Client: The target is a peptidoglycan-binding domain-containing protein from Clostridioides difficile, possibly just one domain of it: IIRYKKGYVFEVTGPKSYTLNVSNTVVGYNRVESGNPVHLVQLLCRTLDGSSIDDDSEFGPATYNAVKSLQGRLGLTRDGIVGRSHLASCRRALLEKRLSH

The starting antibody Fv, with heavy chain (HC) and light chain (LC) each numbered sequentially, is: VH: QVQLVQSGGEVKKPGASVKVSCKASGYSFDNNTISWVRQAPGQGLEWMGWIAPNSGKTKYAQKVQGRVSMTIDTHTSTANMELRSLRSDDTAVYYCAKPPYVLLPSGQLLYKDVWGQGTTVTVSS VL: DVVMTQSPLSLPVTLGQPASISCRSSQSLLDGAGINWLSWFQQRPGQSPRRLIYKGSKLVSGVPDRFSGSGSGTDFTLKISRVEAEDVGVYYCMQDYTRAYTFGGGTKVEIK

Modelled complex:
Amino acid sequence: IIRYKKGYVFEVTGPKSYTLNVSNTVVGYNRVESGNPVHLVQLLCRTLDGSSIDDDSEFGPATYNAVKSLQGRLGLTRDGIVGRSHLASCRRALLEKRLSH
Amino acid sequence: QVQLVQSGGEVKKPGASVKVSCKASGYSFDNNTISWVRQAPGQGLEWMGWIAPNSGKTKYAQKVQGRVSMTIDTHTSTANMELRSLRSDDTAVYYCAKPPYVLLPSGQLLYKDVWGQGTTVTVSS
Amino acid sequence: DVVMTQSPLSLPVTLGQPASISCRSSQSLLDGAGINWLSWFQQRPGQSPRRLIYKGSKLVSGVPDRFSGSGSGTDFTLKISRVEAEDVGVYYCMQDYTRAYTFGGGTKVEIK
Repeated sequence: IIRYKKGYVFEVTGPKSYTLNVSNTVVGYNRVESGNPVHLVQLLCRTLDGSSIDDDSEFGPATYNAVKSLQGRLGLTRDGIVGRSHLASCRRALLEKRLSH
Repeated sequence: QVQLVQSGGEVKKPGASVKVSCKASGYSFDNNTISWVRQAPGQGLEWMGWIAPNSGKTKYAQKVQGRVSMTIDTHTSTANMELRSLRSDDTAVYYCAKPPYVLLPSGQLLYKDVWGQGTTVTVSS
Repeated sequence: DVVMTQSPLSLPVTLGQPASISCRSSQSLLDGAGINWLSWFQQRPGQSPRRLIYKGSKLVSGVPDRFSGSGSGTDFTLKISRVEAEDVGVYYCMQDYTRAYTFGGGTKVEIK
């Protein structure tokens, strides 16, 4: 489960829980391509767009396509790059689903 | 320094099970996948599957589907692979490996492939 | 599964001469962002494998620049510009375009 906390801080609850501040993180090809930031992005795609991708913390073709799909849903440029504007739209969508705290 | 250290070699009879462990150290244990690859004597590399530490999600190669289980113990930073109903053609060296990204304490991403030393499993009647 | 076919199976080489290894996949490994999801691995005798090349042509940190990868889509090549004694071993291509990874059959490089 993913929840918005404040600013660019997101909380992930699962088999291992963590909190991330992604205010200065860019996920995508030739940016951050693995680890918890990618896992967060995969969970956003699953939560906000109903994606069926594996949340395996690896940014590859499936995650790239899922990000572009979510970007389309959010009215963003479909470039597969998750930066501050993408994350800001995600936090608004999480608030609308009451996935915050 | 990033390391993957595997459990010692094992000799098993057909029909038994084997569990190979892979302990990670020297990096932030985050949500990186751990892959398992085996190599029969004189043969090539064969991917067996991967497991994602945070979600526990797995994907297995079709050839071992139904006989393999991969798990993670986050307290010990240890990945485990269990292969059941062993056959003689399961005789191989089993490797664990992690994706090439390494996050240094500085925050820099370093593209470096990390493999365990290998664990020899011999299945003989 | 994606089938990866390497050639040649055995490659005897002379020290200091170039070497070239081919890999063909049963489907394109090129994604919509222009990334080729192909890696090359080296396995020296008695050692664990190590990745040399990722994303078709990018060199892994610490790998000598005499190694290079080229190709796109279904056809890929690993080149060693000048073979050294430490380059003896078996070389594998691997696709990670799908999350069900597959390796090529290997190419044994040996000094003649």

Consultant: Every structure and binding outcome here comes from computation, not from experiment.

Client: How would you characterise the impact of HC Ser55 to Gly on the bound state?

Consultant: It is predicted to be essentially unaltered. This CDR-H2 serine only grazes target Pro15, His39 and Asp55, and glycine grazes Pro15 and Lys16, so little seems to be at stake. The starting design remains the current lead.

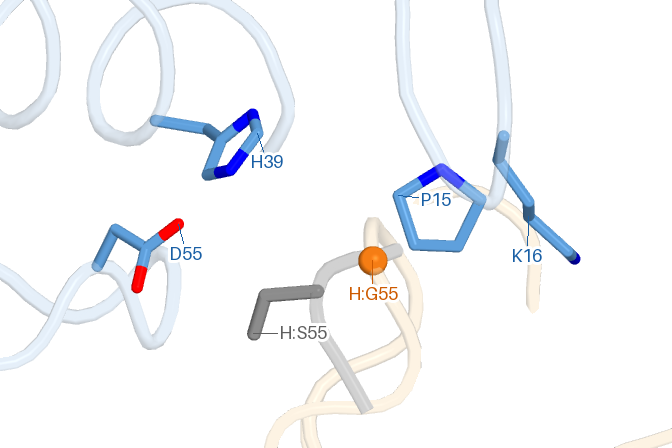
HC Ser55 to Gly, with the old side chain gray, the new residue orange and target Pro15, Lys16, His39 and Asp55 blue. In every panel, a dashed line is a polar contact in that particular model; only those that persist from model to model count as bonds in the text.

Client: If LC Arg99 were mutated to Lys, would you call the result a stronger or weaker binder?

Consultant: Weaker, by prediction. The CDR-L3 arginine forms a salt bridge with target Asp56 and rests against Glu58. The lysine variant cannot be placed reliably, so its contacts are unknown. Charge alone appears insufficient, and arginine's reach and broad guanidinium group may matter. Arg99 stays.

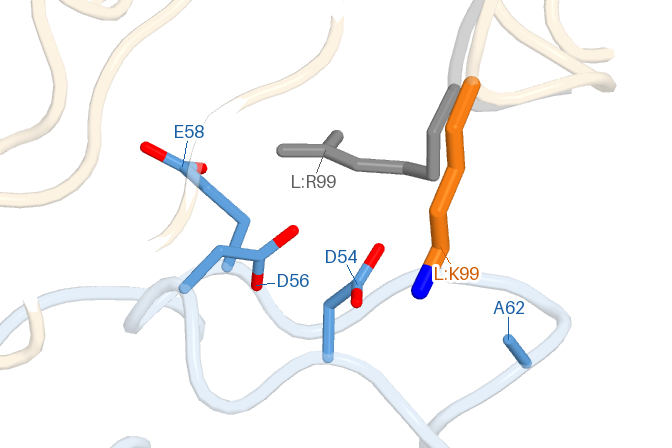
LC Arg99 to Lys, overlaid on the earlier pose, with target Asp54, Asp56, Glu58 and Ala62.

Client: Would HC Asn31 to Glu be a step backward for this binder?

Consultant: No, it is a predicted step forward. In CDR-H1, asparagine simply lies against target Gly35. Glutamate keeps that contact and reaches target Asn36, hydrogen bonding to both its backbone and its side chain. The extra length probably brings good acceptors within range. This becomes the current lead.

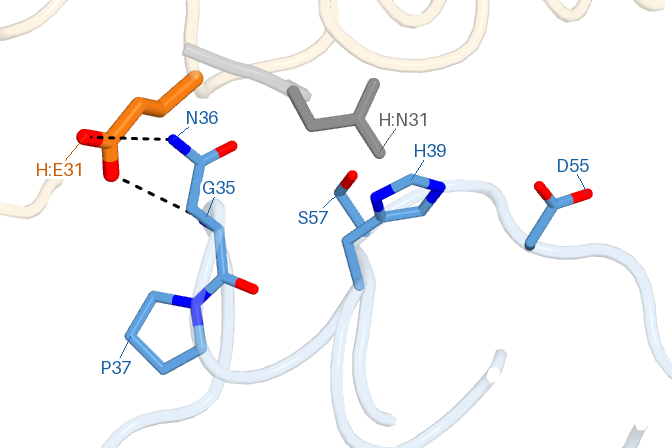
HC Asn31 to Glu, with target Gly35, Asn36 and Pro37 among the residues drawn.

Client: What's the verdict on HC Glu31 to Tyr?

Consultant: Unfavourable, with weaker predicted binding. Tyrosine still covers target Gly35 and Asn36, and its backbone hydrogen bonds to that of Gly35, but both bonds to Asn36 disappear. A ring seems a poor substitute for the carboxylate, so Glu31 stays.

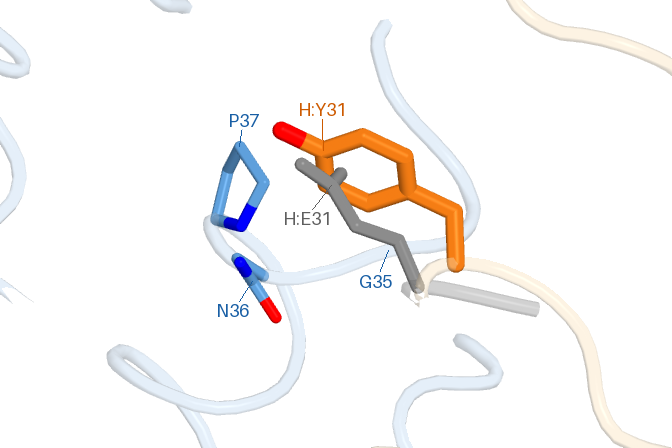
HC Glu31 to Tyr beside target Gly35, Asn36 and Pro37.

Client: Is the LC Trp37 to Gly variant worse at binding the target than the current lead?

Consultant: Yes, it is predicted to be worse. The CDR-L1 tryptophan sits against target Tyr29, Gly60 and Pro61, while glycine makes no lasting contact. LC Lys55 gains a hydrogen bond to target Asn30, but that apparently cannot replace a broad aromatic surface. We keep the tryptophan.

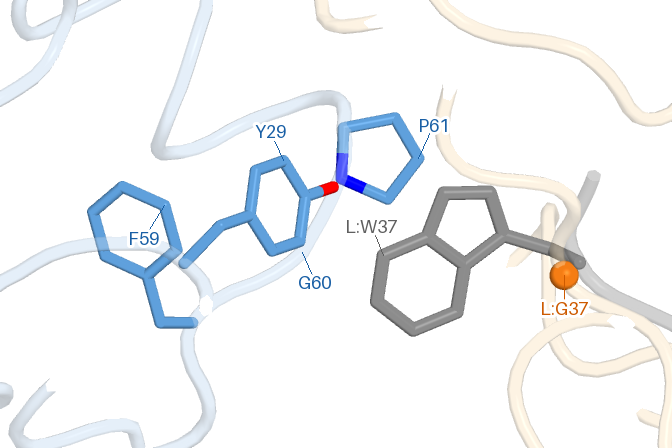
LC Trp37 to Gly beside target Tyr29, Phe59, Gly60 and Pro61.

Client: Is it correct to say that LC Arg99 to Leu outperforms the current lead?

Consultant: Incorrect; it is predicted to underperform by a wide margin, and no trustworthy pose emerges. Leucine cannot form the salt bridge to target Asp56. Since lysine does less damage, this acidic patch seems to want a positive charge, preferably arginine's.

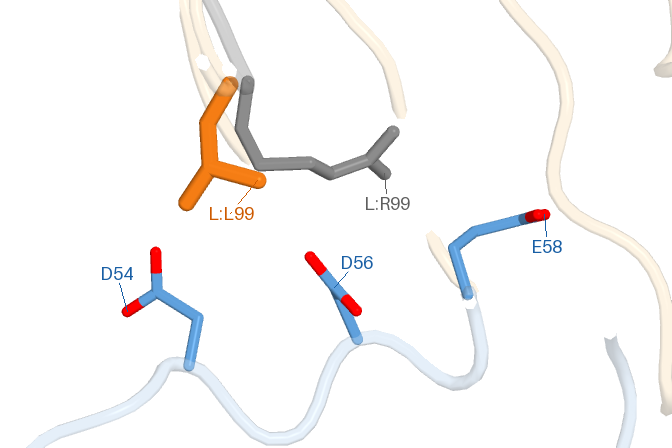
LC Arg99 to Leu, overlaid on the earlier pose, with target Asp54, Asp56 and Glu58.

Client: How does HC Asn54 to Asp affect the bound state?

Consultant: The prediction is that it destabilises it. The CDR-H2 asparagine hydrogen bonds to target Asn36 and Ser57 and touches His39. Aspartate keeps the last two but loses Asn36, perhaps because it cannot donate a hydrogen bond from its side chain. Elsewhere, HC Thr33 loses target Glu58, while HC Asp30 and Ser55 gain contacts with target Lys16 and Asp55, respectively. Asn54 stays.

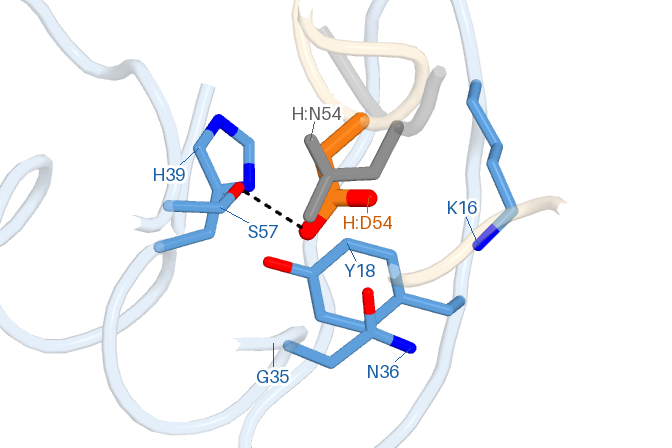
HC Asn54 to Asp, with target Asn36, His39 and Ser57 among its neighbours.

Client: Would LC Gly32 to Ser give a stronger or weaker binder?

Consultant: Neither; predicted binding is comparable. Glycine in CDR-L1 just brushes target Tyr64, whereas serine hydrogen bonds to target Asn65 and Lys68. The contacts don't explain why this brings no benefit, and the mutation is not carried forward.

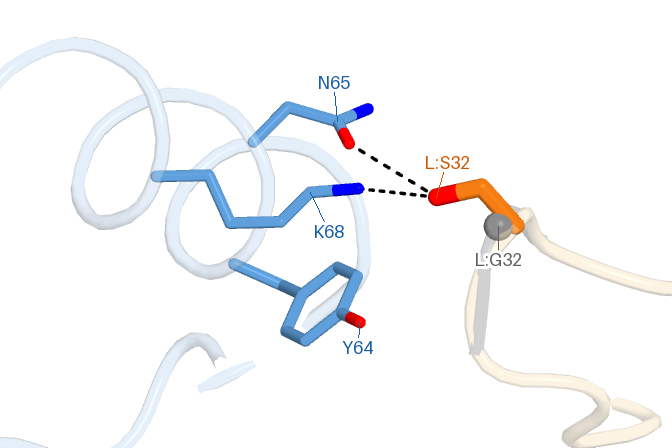
LC Gly32 to Ser near target Tyr64, Asn65 and Lys68.

Client: Would LC Ala33 to Phe be a step backward?

Consultant: Yes, predicted binding worsens sharply. This CDR-L1 alanine nestles against target Tyr29 and Tyr64. The phenylalanine variant has no dependable pose, so the cause is uncertain, but there may be no room for another ring. Alanine stays.

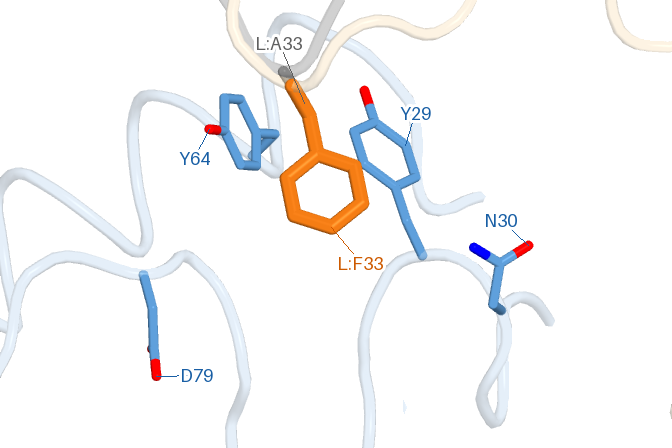
LC Ala33 to Phe with target Tyr29, Asn30, Tyr64 and Asp79.

Client: And the verdict on HC Tyr101 to Glu?

Consultant: Neutral, with predicted binding about unchanged. The CDR-H3 tyrosine leans on target Glu33. Glutamate does too, bringing like charges close, but it adds a backbone hydrogen bond with target Ser34, and HC Ser55 gains contact with target Asp55. These effects may cancel. The current lead keeps tyrosine.

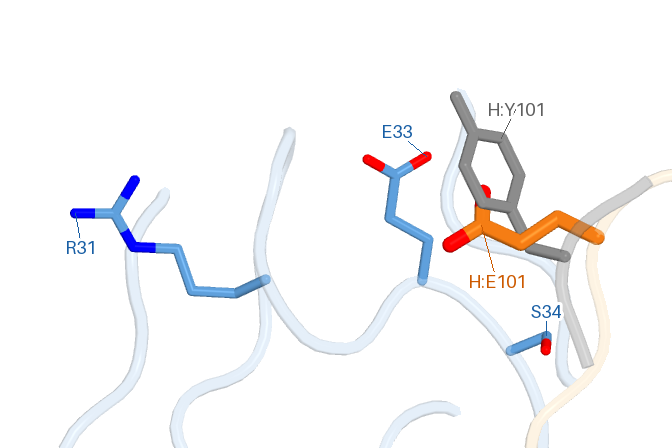
HC Tyr101 to Glu near target Arg31, Glu33 and Ser34.

Client: Does the HC Pro99 to His variant bind worse than the current lead?

Consultant: No, it is computed to be equivalent. Both residues lie against target Glu58 from CDR-H3, and histidine adds a hydrogen bond to it. Giving up proline's rigidity might offset that bond. Proline stays.

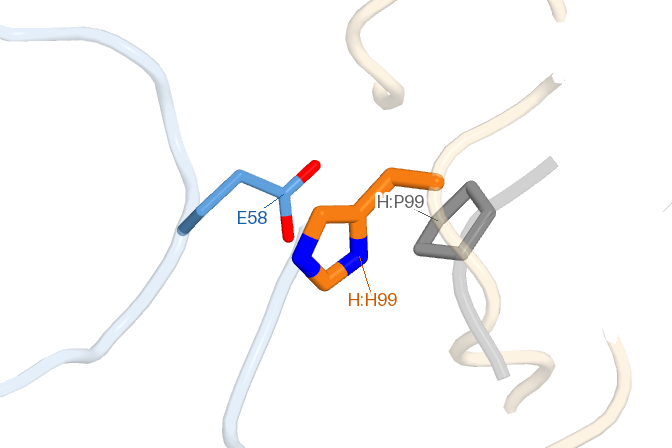
HC Pro99 to His beside target Glu58.

Client: Is it correct that HC Ser55 to Glu outperforms the current lead?

Consultant: Incorrect; it is expected to underperform. In the current lead, serine touches target His39 and hydrogen bonds to the backbone of target Asp55. Glutamate trades these for contact with target Pro15 and puts its charge near that aspartate. New hydrogen bonds from HC Asp30 to target Lys16 and HC Asn54 to target His39 don't rescue it. Glycine was tolerated earlier, so repulsion is a likelier cause than losing the hydroxyl.

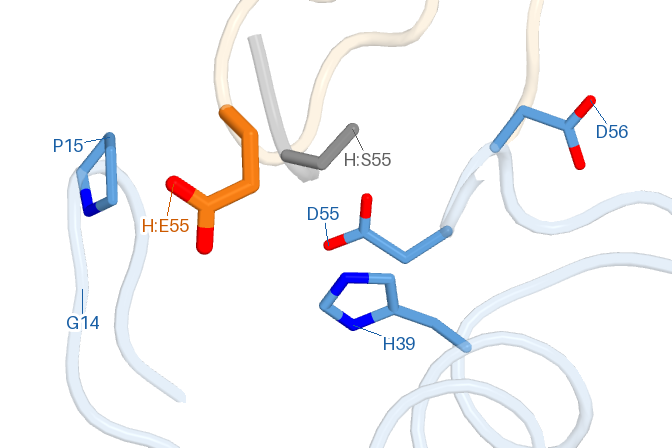
HC Ser55 to Glu, with target Pro15, His39, Asp55 and Asp56 nearby.

Client: What is the impact of HC Ser55 to Asp on the bound state?

Consultant: It is destabilised in the model. The shorter acid also touches target Pro15 and sits close to target Asp55. HC Asn54 swaps its hydrogen bond from target Asn36 to His39, and HC Thr33 loses target Glu58. Both acids point to negative charge as the problem, so serine stays.

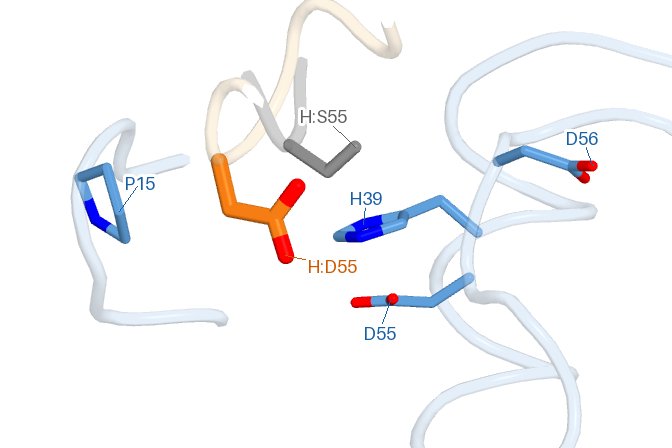
HC Ser55 to Asp beside target Pro15, His39, Asp55 and Asp56.

Client: With HC Lys57 to Arg, would you call the binder stronger or weaker?

Consultant: Stronger, in the predictions. Both CDR-H2 residues form a salt bridge with target Asp55, touch Asp54 and lie near the like-charged target Arg46. HC Ser55 gains contact with target Asp55, while HC Thr33 loses target Glu58. The contacts don't clearly explain the gain, though guanidinium may pair better with the carboxylate. This is now the current lead.

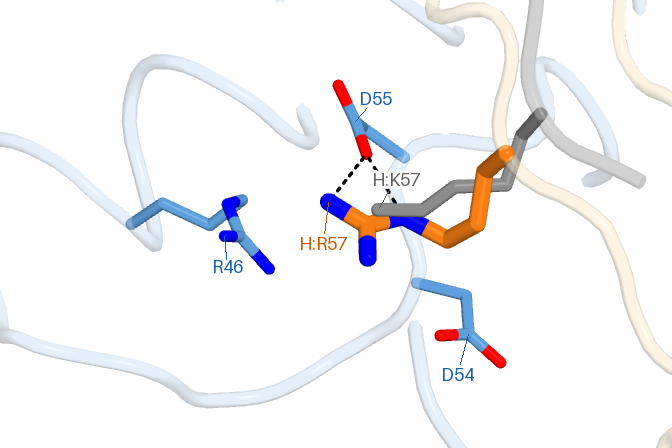
HC Lys57 to Arg with target Arg46, Asp54 and Asp55.

Client: Would HC Asn32 to His set the binder back?

Consultant: No, the model has it moving forward. The CDR-H1 asparagine hardly reaches target Ser34, whereas histidine both presses against it and hydrogen bonds to it. A larger polar side chain seems to close the gap. His32 joins the current lead.

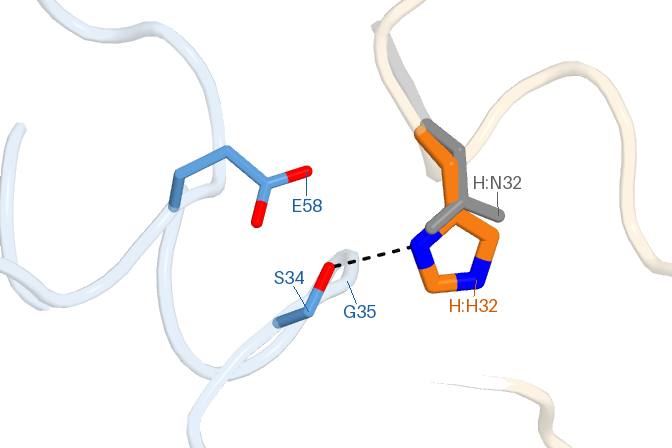
HC Asn32 to His near target Ser34, Gly35 and Glu58.

Client: What's the verdict on HC Glu31 to Ser?

Consultant: Unfavourable; computed binding weakens. Serine makes a hydrogen bond to target Asn36, but loses glutamate's bond to that residue's backbone and its packing against Gly35 and Asn36. HC Asn54 also loses contact with target Lys16, and HC Tyr101 its packing on target Ser34. Taken with asparagine and tyrosine, this suggests the site needs both reach and a good acceptor. Glu31 stays.

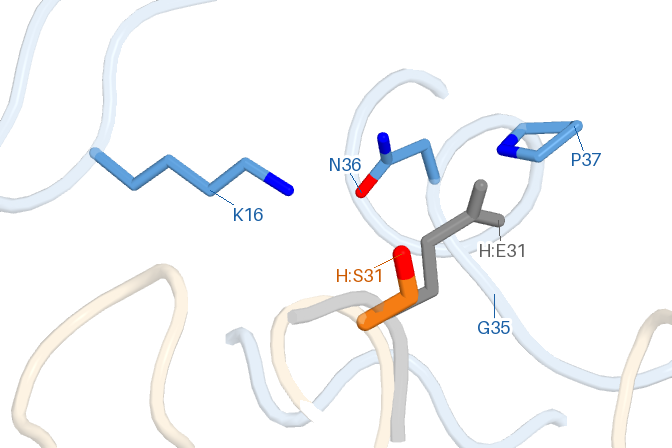
HC Glu31 to Ser with target Lys16, Gly35, Asn36 and Pro37.

Client: Is a variant with both HC Leu103 to Arg and HC Leu109 to Tyr worse than the current lead?

Consultant: No, it is predicted to be better. Both lie in CDR-H3. Position 103 makes no persistent target contact with either residue. Leu109 only skims target Arg31, while tyrosine rests on target Val32 and hydrogen bonds to the backbone of Ser34. HC Lys59 also gains a salt bridge with target Asp54. Tyrosine's contacts are suggestive, but neither mutation is tested alone, so the credit belongs to the pair. Both enter the current lead.

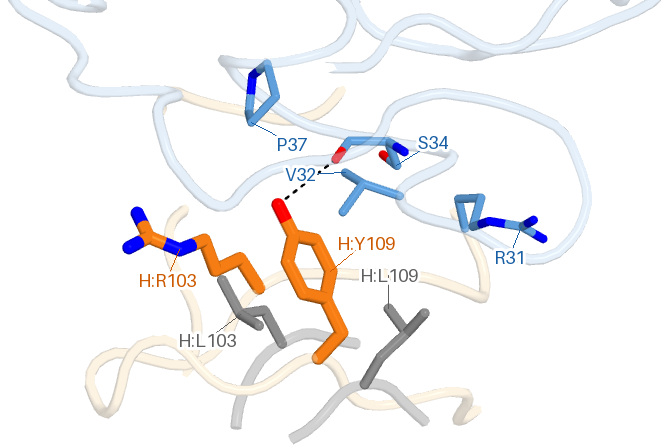
HC Leu103 to Arg and Leu109 to Tyr, with target Arg31, Val32, Ser34 and Pro37.

Client: Is it correct to say that HC Tyr101 to Phe outperforms the current lead?

Consultant: Incorrect; predicted performance is on par. Phenylalanine keeps the packing on target Glu33 and Ser34 and the backbone hydrogen bond with Ser34, and adds contact with Val32. LC Lys58 gains a hydrogen bond to target Asn30, while the HC Lys59 salt bridge and HC Tyr109 hydrogen bond vanish. The hydroxyl at 101 appears dispensable, but the current lead is unchanged.

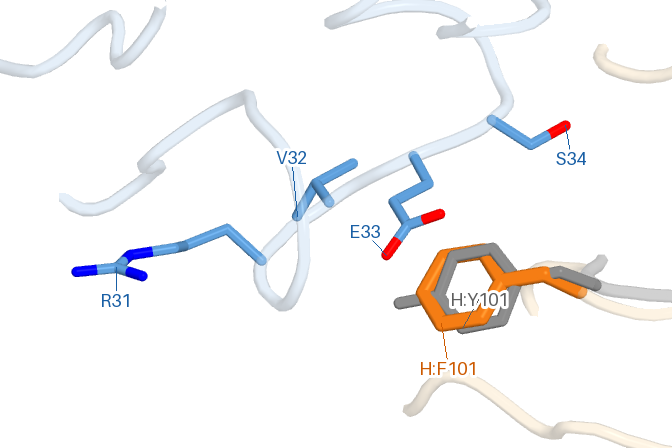
HC Tyr101 to Phe beside target Arg31, Val32, Glu33 and Ser34.

Client: Which design is best overall?

Consultant: The one with HC Asn31 to Glu, Asn32 to His, Lys57 to Arg, Leu103 to Arg and Leu109 to Tyr, and the original LC. Its interface is confidently modelled, and it is predicted to bind far better than the start.

Its sequence is: VH: QVQLVQSGGEVKKPGASVKVSCKASGYSFDEHTISWVRQAPGQGLEWMGWIAPNSGRTKYAQKVQGRVSMTIDTHTSTANMELRSLRSDDTAVYYCAKPPYVRLPSGQYLYKDVWGQGTTVTVSS VL: DVVMTQSPLSLPVTLGQPASISCRSSQSLLDGAGINWLSWFQQRPGQSPRRLIYKGSKLVSGVPDRFSGSGSGTDFTLKISRVEAEDVGVYYCMQDYTRAYTFGGGTKVEIK

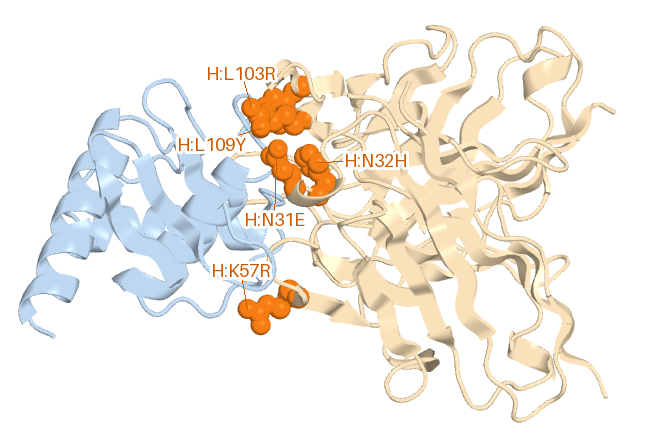
The whole final complex, with the target pale blue, the binder pale orange and side chains that differ from the start as orange spheres.

Client: So what does this target want from a binder?

Consultant: The predictions favour three things. The acidic target loop from Asp54 to Glu58 suits arginine at LC 99 and HC 57, with HC Trp50 and Lys59 also in contact. The target stretch from Val32 to Asn36 suits hydrogen-bonding side chains that can reach it: HC Glu31, His32 and Asn54, and possibly Tyr109, in company with Arg103. The surface around target Tyr29, Pro61 and Tyr64 suits a large ring at LC 37 and a small side chain at LC 33.

They disfavour acids at HC 54 and 55, bulk at LC 33, and giving up LC Arg99, LC Trp37 or HC Glu31. HC 101 tolerates quite different side chains, and the added hydrogen bonds at LC 32 and HC 99 bring no predicted gain, so a new contact is not in itself an improvement.